# An antibody Fv against a carboxymuconolactone decarboxylase family protein

The most distinctive residue of this site is a glutamate that follows a proline in a loop between helices. It belongs to our target, a carboxymuconolactone decarboxylase family protein from Pseudomonadota.

Target: MDYAKISKDTIGHLYAGYRSLHDPPLAAELKALIKLSVSQINGCDYCCNLHRNEALKLEVSKDKIESLPEFTISSLFSDAEKEALKWAESLTNLDGNKKVQRTELSKHFSEREIVDITICISLMHTFNRLAISMRDE

Starting Fv: VH: QVQLQQPGAELVKPGASVRLSCKASGYTYTNSYIYWVRQRPGQGLQSIGGIHPGRGETNFNERFKTKATLTVDKSSSIAYLQLNSLTSEDSAVYYCTRTVKIYNQYILYYWGQGTLVTVSA VL: DIQMTQTTSSLSASLGDRVTISCRASQDIGKHLNWYQQKPDGTVKLLIYYASNLRSGVSSRFSGSGSGTDYSLTIKNLEQEDIATYFCQQSKDLPLTFGGGTKLEIK

Backbone model:
Amino acid sequence: MDYAKISKDTIGHLYAGYRSLHDPPLAAELKALIKLSVSQINGCDYCCNLHRNEALKLEVSKDKIESLPEFTISSLFSDAEKEALKWAESLTNLDGNKKVQRTELSKHFSEREIVDITICISLMHTFNRLAISMRDE
Amino acid sequence: QVQLQQPGAELVKPGASVRLSCKASGYTYTNSYIYWVRQRPGQGLQSIGGIHPGRGETNFNERFKTKATLTVDKSSSIAYLQLNSLTSEDSAVYYCTRTVKIYNQYILYYWGQGTLVTVSA
Amino acid sequence: DIQMTQTTSSLSASLGDRVTISCRASQDIGKHLNWYQQKPDGTVKLLIYYASNLRSGVSSRFSGSGSGTDYSLTIKNLEQEDIATYFCQQSKDLPLTFGGGTKLEIK
Repeated sequence: MDYAKISKDTIGHLYAGYRSLHDPPLAAELKALIKLSVSQINGCDYCCNLHRNEALKLEVSKDKIESLPEFTISSLFSDAEKEALKWAESLTNLDGNKKVQRTELSKHFSEREIVDITICISLMHTFNRLAISMRDE
Repeated sequence: QVQLQQPGAELVKPGASVRLSCKASGYTYTNSYIYWVRQRPGQGLQSIGGIHPGRGETNFNERFKTKATLTVDKSSSIAYLQLNSLTSEDSAVYYCTRTVKIYNQYILYYWGQGTLVTVSA
Repeated sequence: DIQMTQTTSSLSASLGDRVTISCRASQDIGKHLNWYQQKPDGTVKLLIYYASNLRSGVSSRFSGSGSGTDYSLTIKNLEQEDIATYFCQQSKDLPLTFGGGTKLEIK
């Protein structure tokens, strides 16, 4: 199904929302890593390929991209990146302690950045679901 | 890189029970399943079951439902496998693993070194 | 239960060779196929997940392929450290099940 043509106006608004997540304040490299992480967890092959290439174009090292499943123990990720990626995992898996995690996020990110990270995660779920359920192979 | 610490060996008598431990080394939290895998001498790998440390949810290979009990001590970050009514057929290496969720599946990403259980009279 | 079959239980090869280990599932597992290496001392590590994704830190001499029911692991430029038993494992359905293993030896 070509959902981008079938629901052109609605899809257009979603893309516009996505484009409004600017650097600054949301770092482009972090945005790419969040999108890739969420796509990997949800199992969207198309989205994983797209956002892996996005990260490579932003000059994120191949080693860092390959280490993303193990980010919690990898020295290639900053503490800020680790907290953002933990947030993405918790929202994706519907687990974790959101109150504690928001406190940890506030040590690294402004309120605007935390909201933008959360929107990025939510939009990636939307596009993962569209791609997984409706893309023709 | 050692992420999961297991005792090297346990010697037990037939009919007894044993409780095998698995402690996460060097970090304080995982919010993903801990799985246990058995390997009898000269045999392949066989899954026993898993436990989610945060939710307490378990799943078992049907073969082990009455043989095995899975628990977690959250305060110490230790997972336990208890094996009951031991026989010589239970002599094996028992691995603990911690998973990472990728492609909507739990991948056995981190492995302990295994505990050799010997059941001998 | 999904049965995983590795028809070759033992494989002998020379240093520098390219070897391929096959794995078949009893039903379509949608690339939910992982490969593990067990060294002679019993240590086990993940090599490849989701049929073809190389775990960080694993040599690029290893590669995985396949879909549906048929999967393979390829090791090129075989080295002494590759002496091990290789297991495939499906994560499509519970219980998680492993192939019988393929023991790789250097002649």

Every structure and outcome here is computed, and none is measured. Numbering runs sequentially along each chain, not by an antibody scheme. Antibody residues are marked heavy or light, and unmarked ones, such as that glutamate, E70, are the target's. Each mutant is made from the baseline, the best design so far, and compared with it.

## Mutant 1: heavy V100K/Y103A

In CDR-H3, heavy V100 rests on P69, while heavy Y103 lies against G43 and makes a backbone hydrogen bond with Q40. Grafting V100K/Y103A onto the baseline greatly loosens its predicted grip. No reliable complex emerges. A charge beside the proline or the missing ring could be responsible.

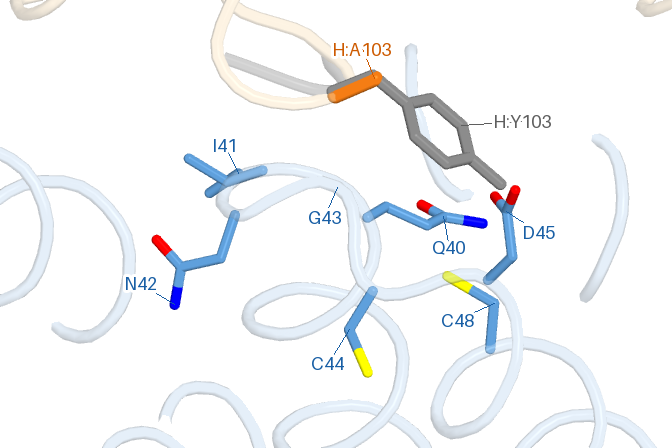
Heavy Y103A near Q40 and G43, with the old side chain gray, the new one orange and target residues blue. Dashes in these pictures mark polar contacts in a single prediction; the text counts only contacts that most of the models share.

## Mutant 2: heavy Y110L, light R55H

Heavy Y110 hydrogen-bonds to E70 and leans on both E70 and I73, while light R55, in CDR-L2, forms a salt bridge with E70. When both replacements are introduced, the modelled complex is weaker. The leucine finds no lasting contact and the histidine only grazes E70, probably leaving the carboxylate short of partners.

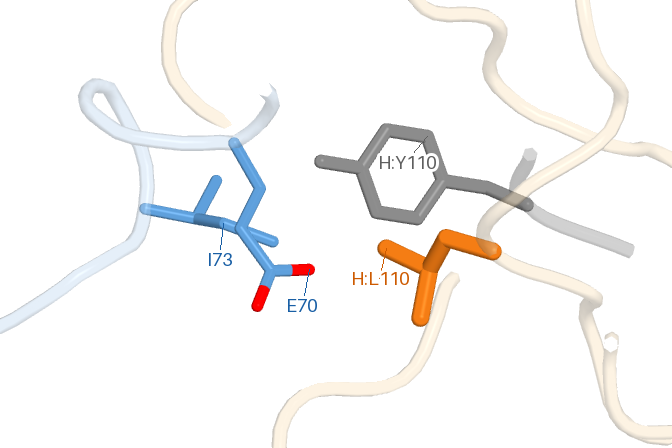
Heavy Y110L with E70 and I73.

## Mutant 3: heavy R55Y, light R55K/S56I

Heavy R55, in CDR-H2, brushes D95. Light R55 pairs with E70, and light S56 sits against E66 and S67, hydrogen-bonding to the latter. Predicted binding goes down with these replacements. The pose shifts: the tyrosine skims G96, the isoleucine meets S67 and E70, and the lysine scarcely reaches E70. Keeping a positive charge does not preserve that salt bridge here, though the three effects cannot be separated.

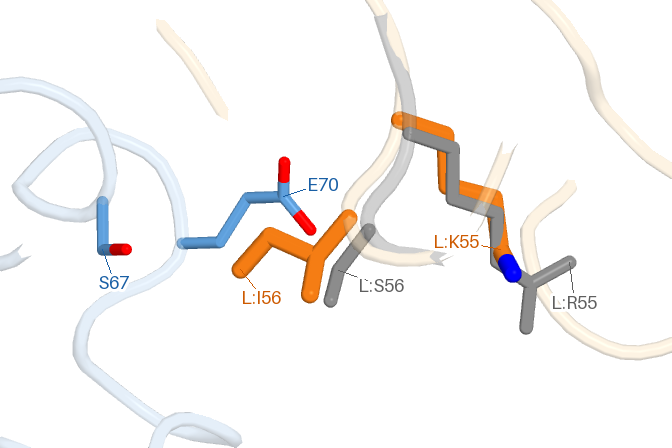
Light R55K/S56I with S67 and E70, the old binder laid onto the new pose.

## Mutant 4: heavy N31S

Heavy N31, in CDR-H1, touches D95 and hydrogen-bonds to it. The prediction for N31S is essentially flat. Serine stays against D95 but bonds to N93, heavy H52 picks up a hydrogen bond to D95, and light Y50 loses one to D45. These trades seem to cancel, and the baseline stands.

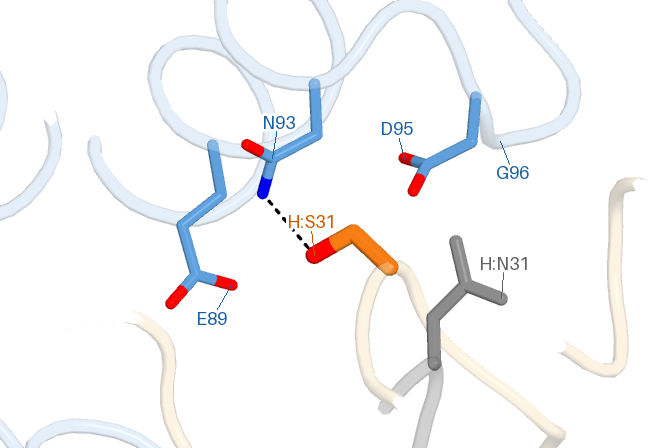
Heavy N31S with N93 and D95.

## Mutant 5: heavy I102F/Y103M/Y109K

Heavy I102 nestles against Q40 and P69, heavy Y103 covers G43, and heavy Y109 lies across P69 and E70. This variant is predicted to bind far less avidly than the baseline. It has no dependable placement on the target, perhaps because so much of the CDR-H3 packing surface changes shape at once.

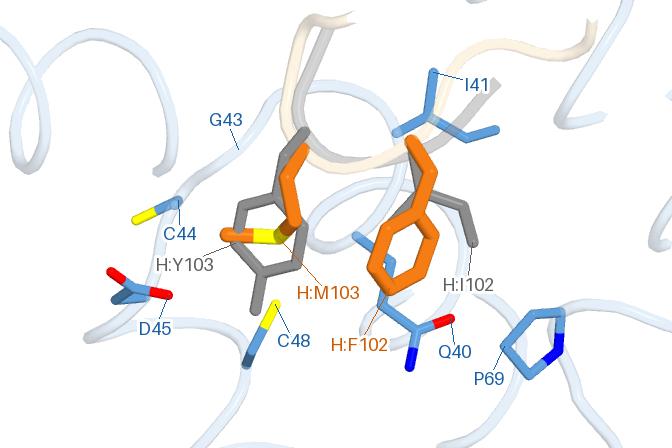
Heavy I102F/Y103M with Q40, G43 and P69.

## Mutant 6: heavy H52A, light Y49T/Y50L

Heavy H52 lightly touches D95, and light Y49, a framework residue, just reaches P69. Light Y50 lies against D45 and hydrogen-bonds to it. Together, these replacements strongly disfavor predicted binding. The Fv finds no convincing position. Leucine cannot supply the hydrogen bond to D45, but mutant 4 loses that bond harmlessly, so removing three rings may matter more.

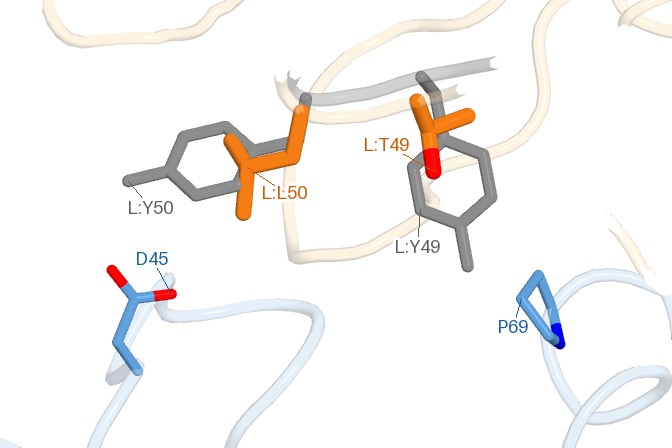
Light Y49T/Y50L with D45 and P69, the variant laid onto the earlier design's pose.

## Mutant 7: light R55N

Here the arginine that pairs with E70 changes alone. Putting R55N into the baseline sharply loosens its computed hold, leaving no trustworthy pose. The loss can be pinned on this position: asparagine is short and neutral, and the carboxylate apparently calls for arginine's reach and charged, bond-donating tip.

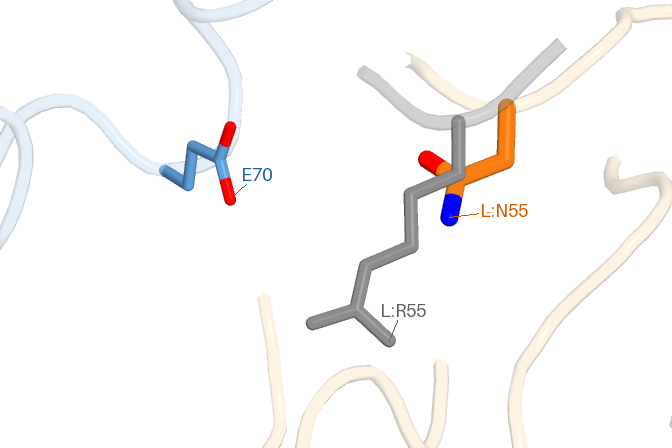
Light R55N with E70.

## Mutant 8: heavy G54E

Heavy G54, in CDR-H2, has no regular contact with the target. With G54E introduced, the predicted complex is tighter. The glutamate only brushes G96, and heavy Y110 stops packing against E70, so the contacts do not explain the gain. This becomes the baseline.

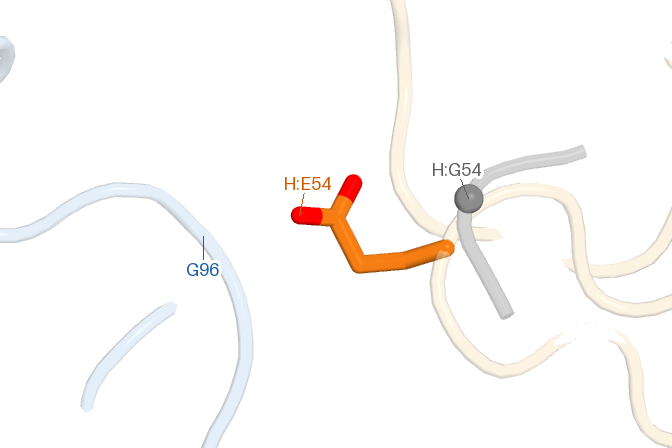
Heavy G54E with G96.

## Mutant 9: heavy Y110F, light R55Y

Heavy Y110 now rests on I73, and light R55 still pairs with E70. Computed binding drops steeply with this pair. No credible complex forms. Given mutant 7, losing the arginine could account for it all, so we learn little about the heavy Y110 hydroxyl.

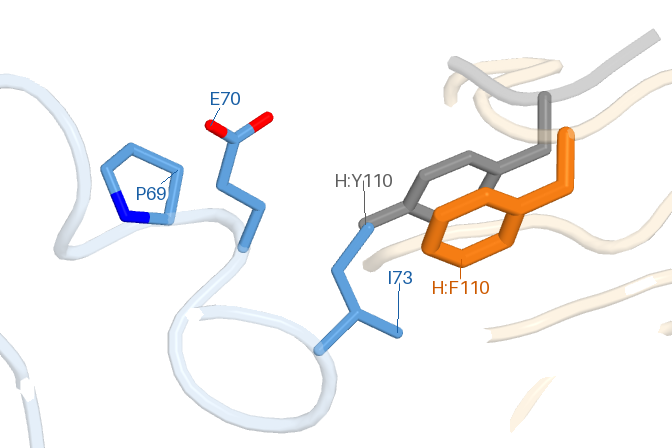
Heavy Y110F with P69, E70 and I73.

## Mutant 10: heavy V100I/I102L

Both heavy V100 and heavy I102 currently sit against P69. The call for V100I/I102L is that predicted binding is up. The leucine spans Q40 and P69, the isoleucine skims P69 and E70, and heavy Y110 again packs against and hydrogen-bonds to E70, although heavy Y109 leaves P69. Modest aliphatic reshaping plausibly improves the fit around the proline. Both replacements are carried forward, with the credit unresolved.

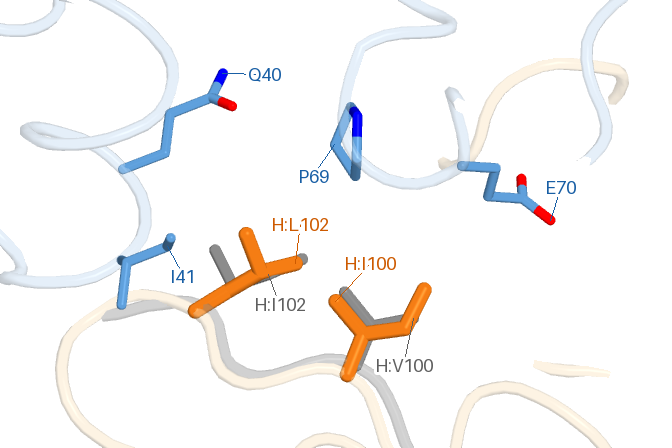
Heavy V100I/I102L with Q40, P69 and E70.

## Mutant 11: heavy S32E

Heavy S32, in CDR-H1, makes no persistent target contact. The S32E variant is expected to bind less avidly than the baseline. The glutamate makes none either, while heavy Y29 gains T72 and heavy Y109 regains P69. Nothing in these contacts accounts for the decline.

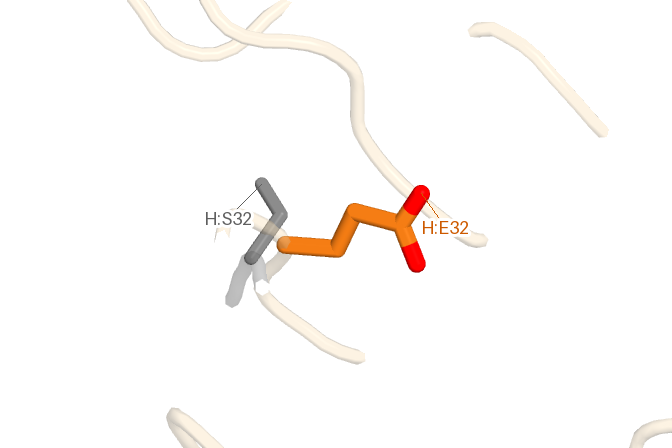
Heavy S32E, with no target residue close enough to draw.

## Mutant 12: heavy R55N

The CDR-H2 arginine skirts N93, L94 and D95. Replacing it with asparagine disfavors binding in the model. The shorter side chain loses touch with the target. A positive charge near D95 may help even without a salt bridge, which would also fit the tyrosine in mutant 3.

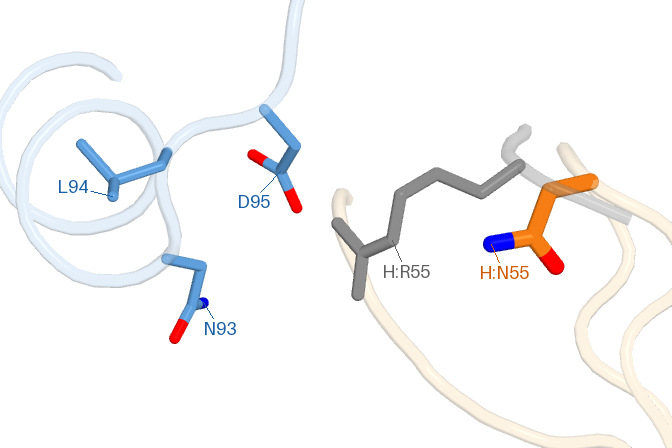
Heavy R55N with N93, L94 and D95.

## Mutant 13: heavy T28D/N31S, light S91D

Heavy N31 now only grazes D95 and G96, while heavy T28 and light S91 have no stable target contacts. Grafting in these replacements leaves the predicted grip about the same. The serine settles against D95 and light K31 gains a salt bridge with D45. Neither aspartate engages the target, which may be why they are tolerated. The baseline is unchanged.

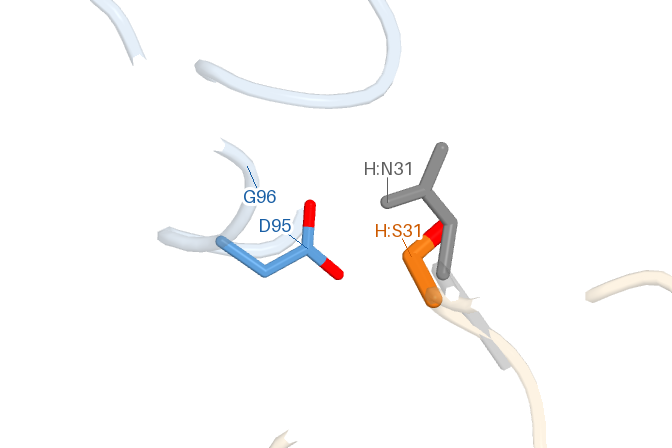
Heavy N31S with D95 and G96.

## Mutant 14: heavy K101E/L102N/Y110I

Heavy K101 leans on I41, heavy L102 on Q40 and P69, and heavy Y110 on E70 and I73, with a hydrogen bond to E70. When all three are replaced, the modelled complex is far weaker. No pose is well defined. A charge reversal near E89 and D95, a polar group against the proline and the lost ring are all plausible causes.

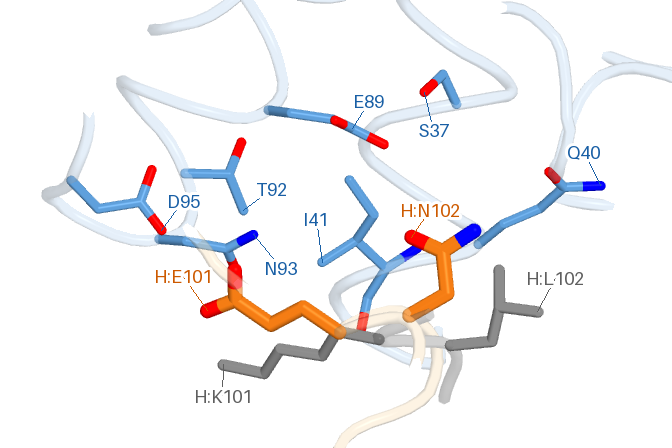
Heavy K101E/L102N with Q40, I41, E89 and D95, the variant laid onto the earlier design's pose.

## Mutant 15: heavy N31S/N104R/Y109F

Heavy N31 brushes D95 and G96, heavy N104 makes a backbone hydrogen bond with I41, and heavy Y109 lies on E70. Predicted binding goes up with this combination. The arginine keeps the backbone bond and adds packing on N42, the phenylalanine stays on E70, and the serine hydrogen-bonds to D95. Light K31 pairs with D45, while heavy K101 leaves I41.

Both N31S and the light K31 bridge appear in mutant 13 without a net gain, which hints at the CDR-H3 replacements without isolating either. All three are kept.

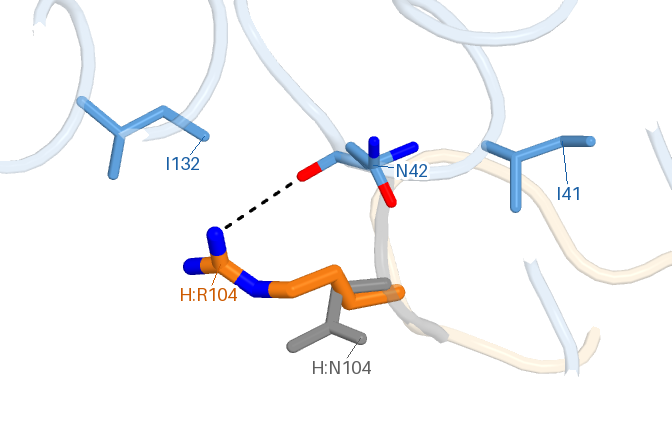
Heavy N104R with I41 and N42.

## What the target wants

The best design is mutant 15, carrying heavy N31S/G54E/V100I/I102L/N104R/Y109F and the original light chain. It has a confidently modelled interface and is predicted to bind far better than the start.

Final Fv: VH: QVQLQQPGAELVKPGASVRLSCKASGYTYTSSYIYWVRQRPGQGLQSIGGIHPERGETNFNERFKTKATLTVDKSSSIAYLQLNSLTSEDSAVYYCTRTIKLYRQYILFYWGQGTLVTVSA VL: DIQMTQTTSSLSASLGDRVTISCRASQDIGKHLNWYQQKPDGTVKLLIYYASNLRSGVSSRFSGSGSGTDYSLTIKNLEQEDIATYFCQQSKDLPLTFGGGTKLEIK

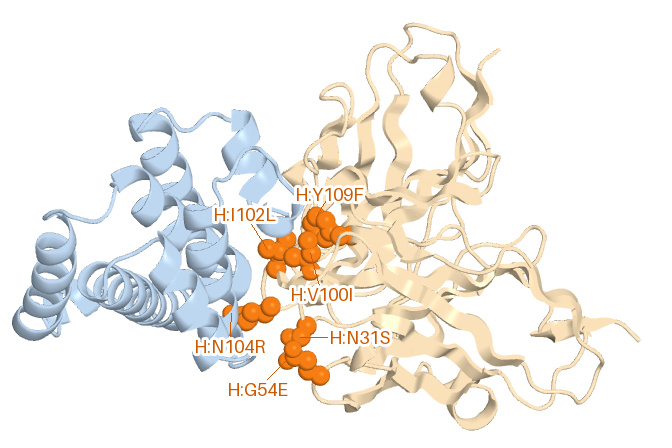
The whole final complex, with the target pale blue, the binder pale orange and the side chains that differ from the start as orange spheres.

Above all, the predictions favor arginine at light 55, paired with E70. Every mutant that replaces it fares worse. Around it they favor rings: tyrosine at heavy 110, bonding to E70 and covering I73, and an aromatic at heavy 109, where the hydroxyl appears dispensable.

Near P69 they favor aliphatic side chains, best seen as isoleucine at heavy 100 with leucine at heavy 102. Heavy Y103 and R104 hold Q40 and I41 through backbone hydrogen bonds, while their side chains cover G43 and N42. Light Y50 and K31 meet D45, and light S56 bonds to S67, though none of these is tested alone. Toward the D95 loop, the predictions favor arginine at heavy 55 and glutamate at heavy 54, and accept serine or asparagine at heavy 31.

They argue against giving up either arginine at position 55, placing glutamate at heavy 32, or combining drastic changes of size and charge in the CDR-H3 packing residues.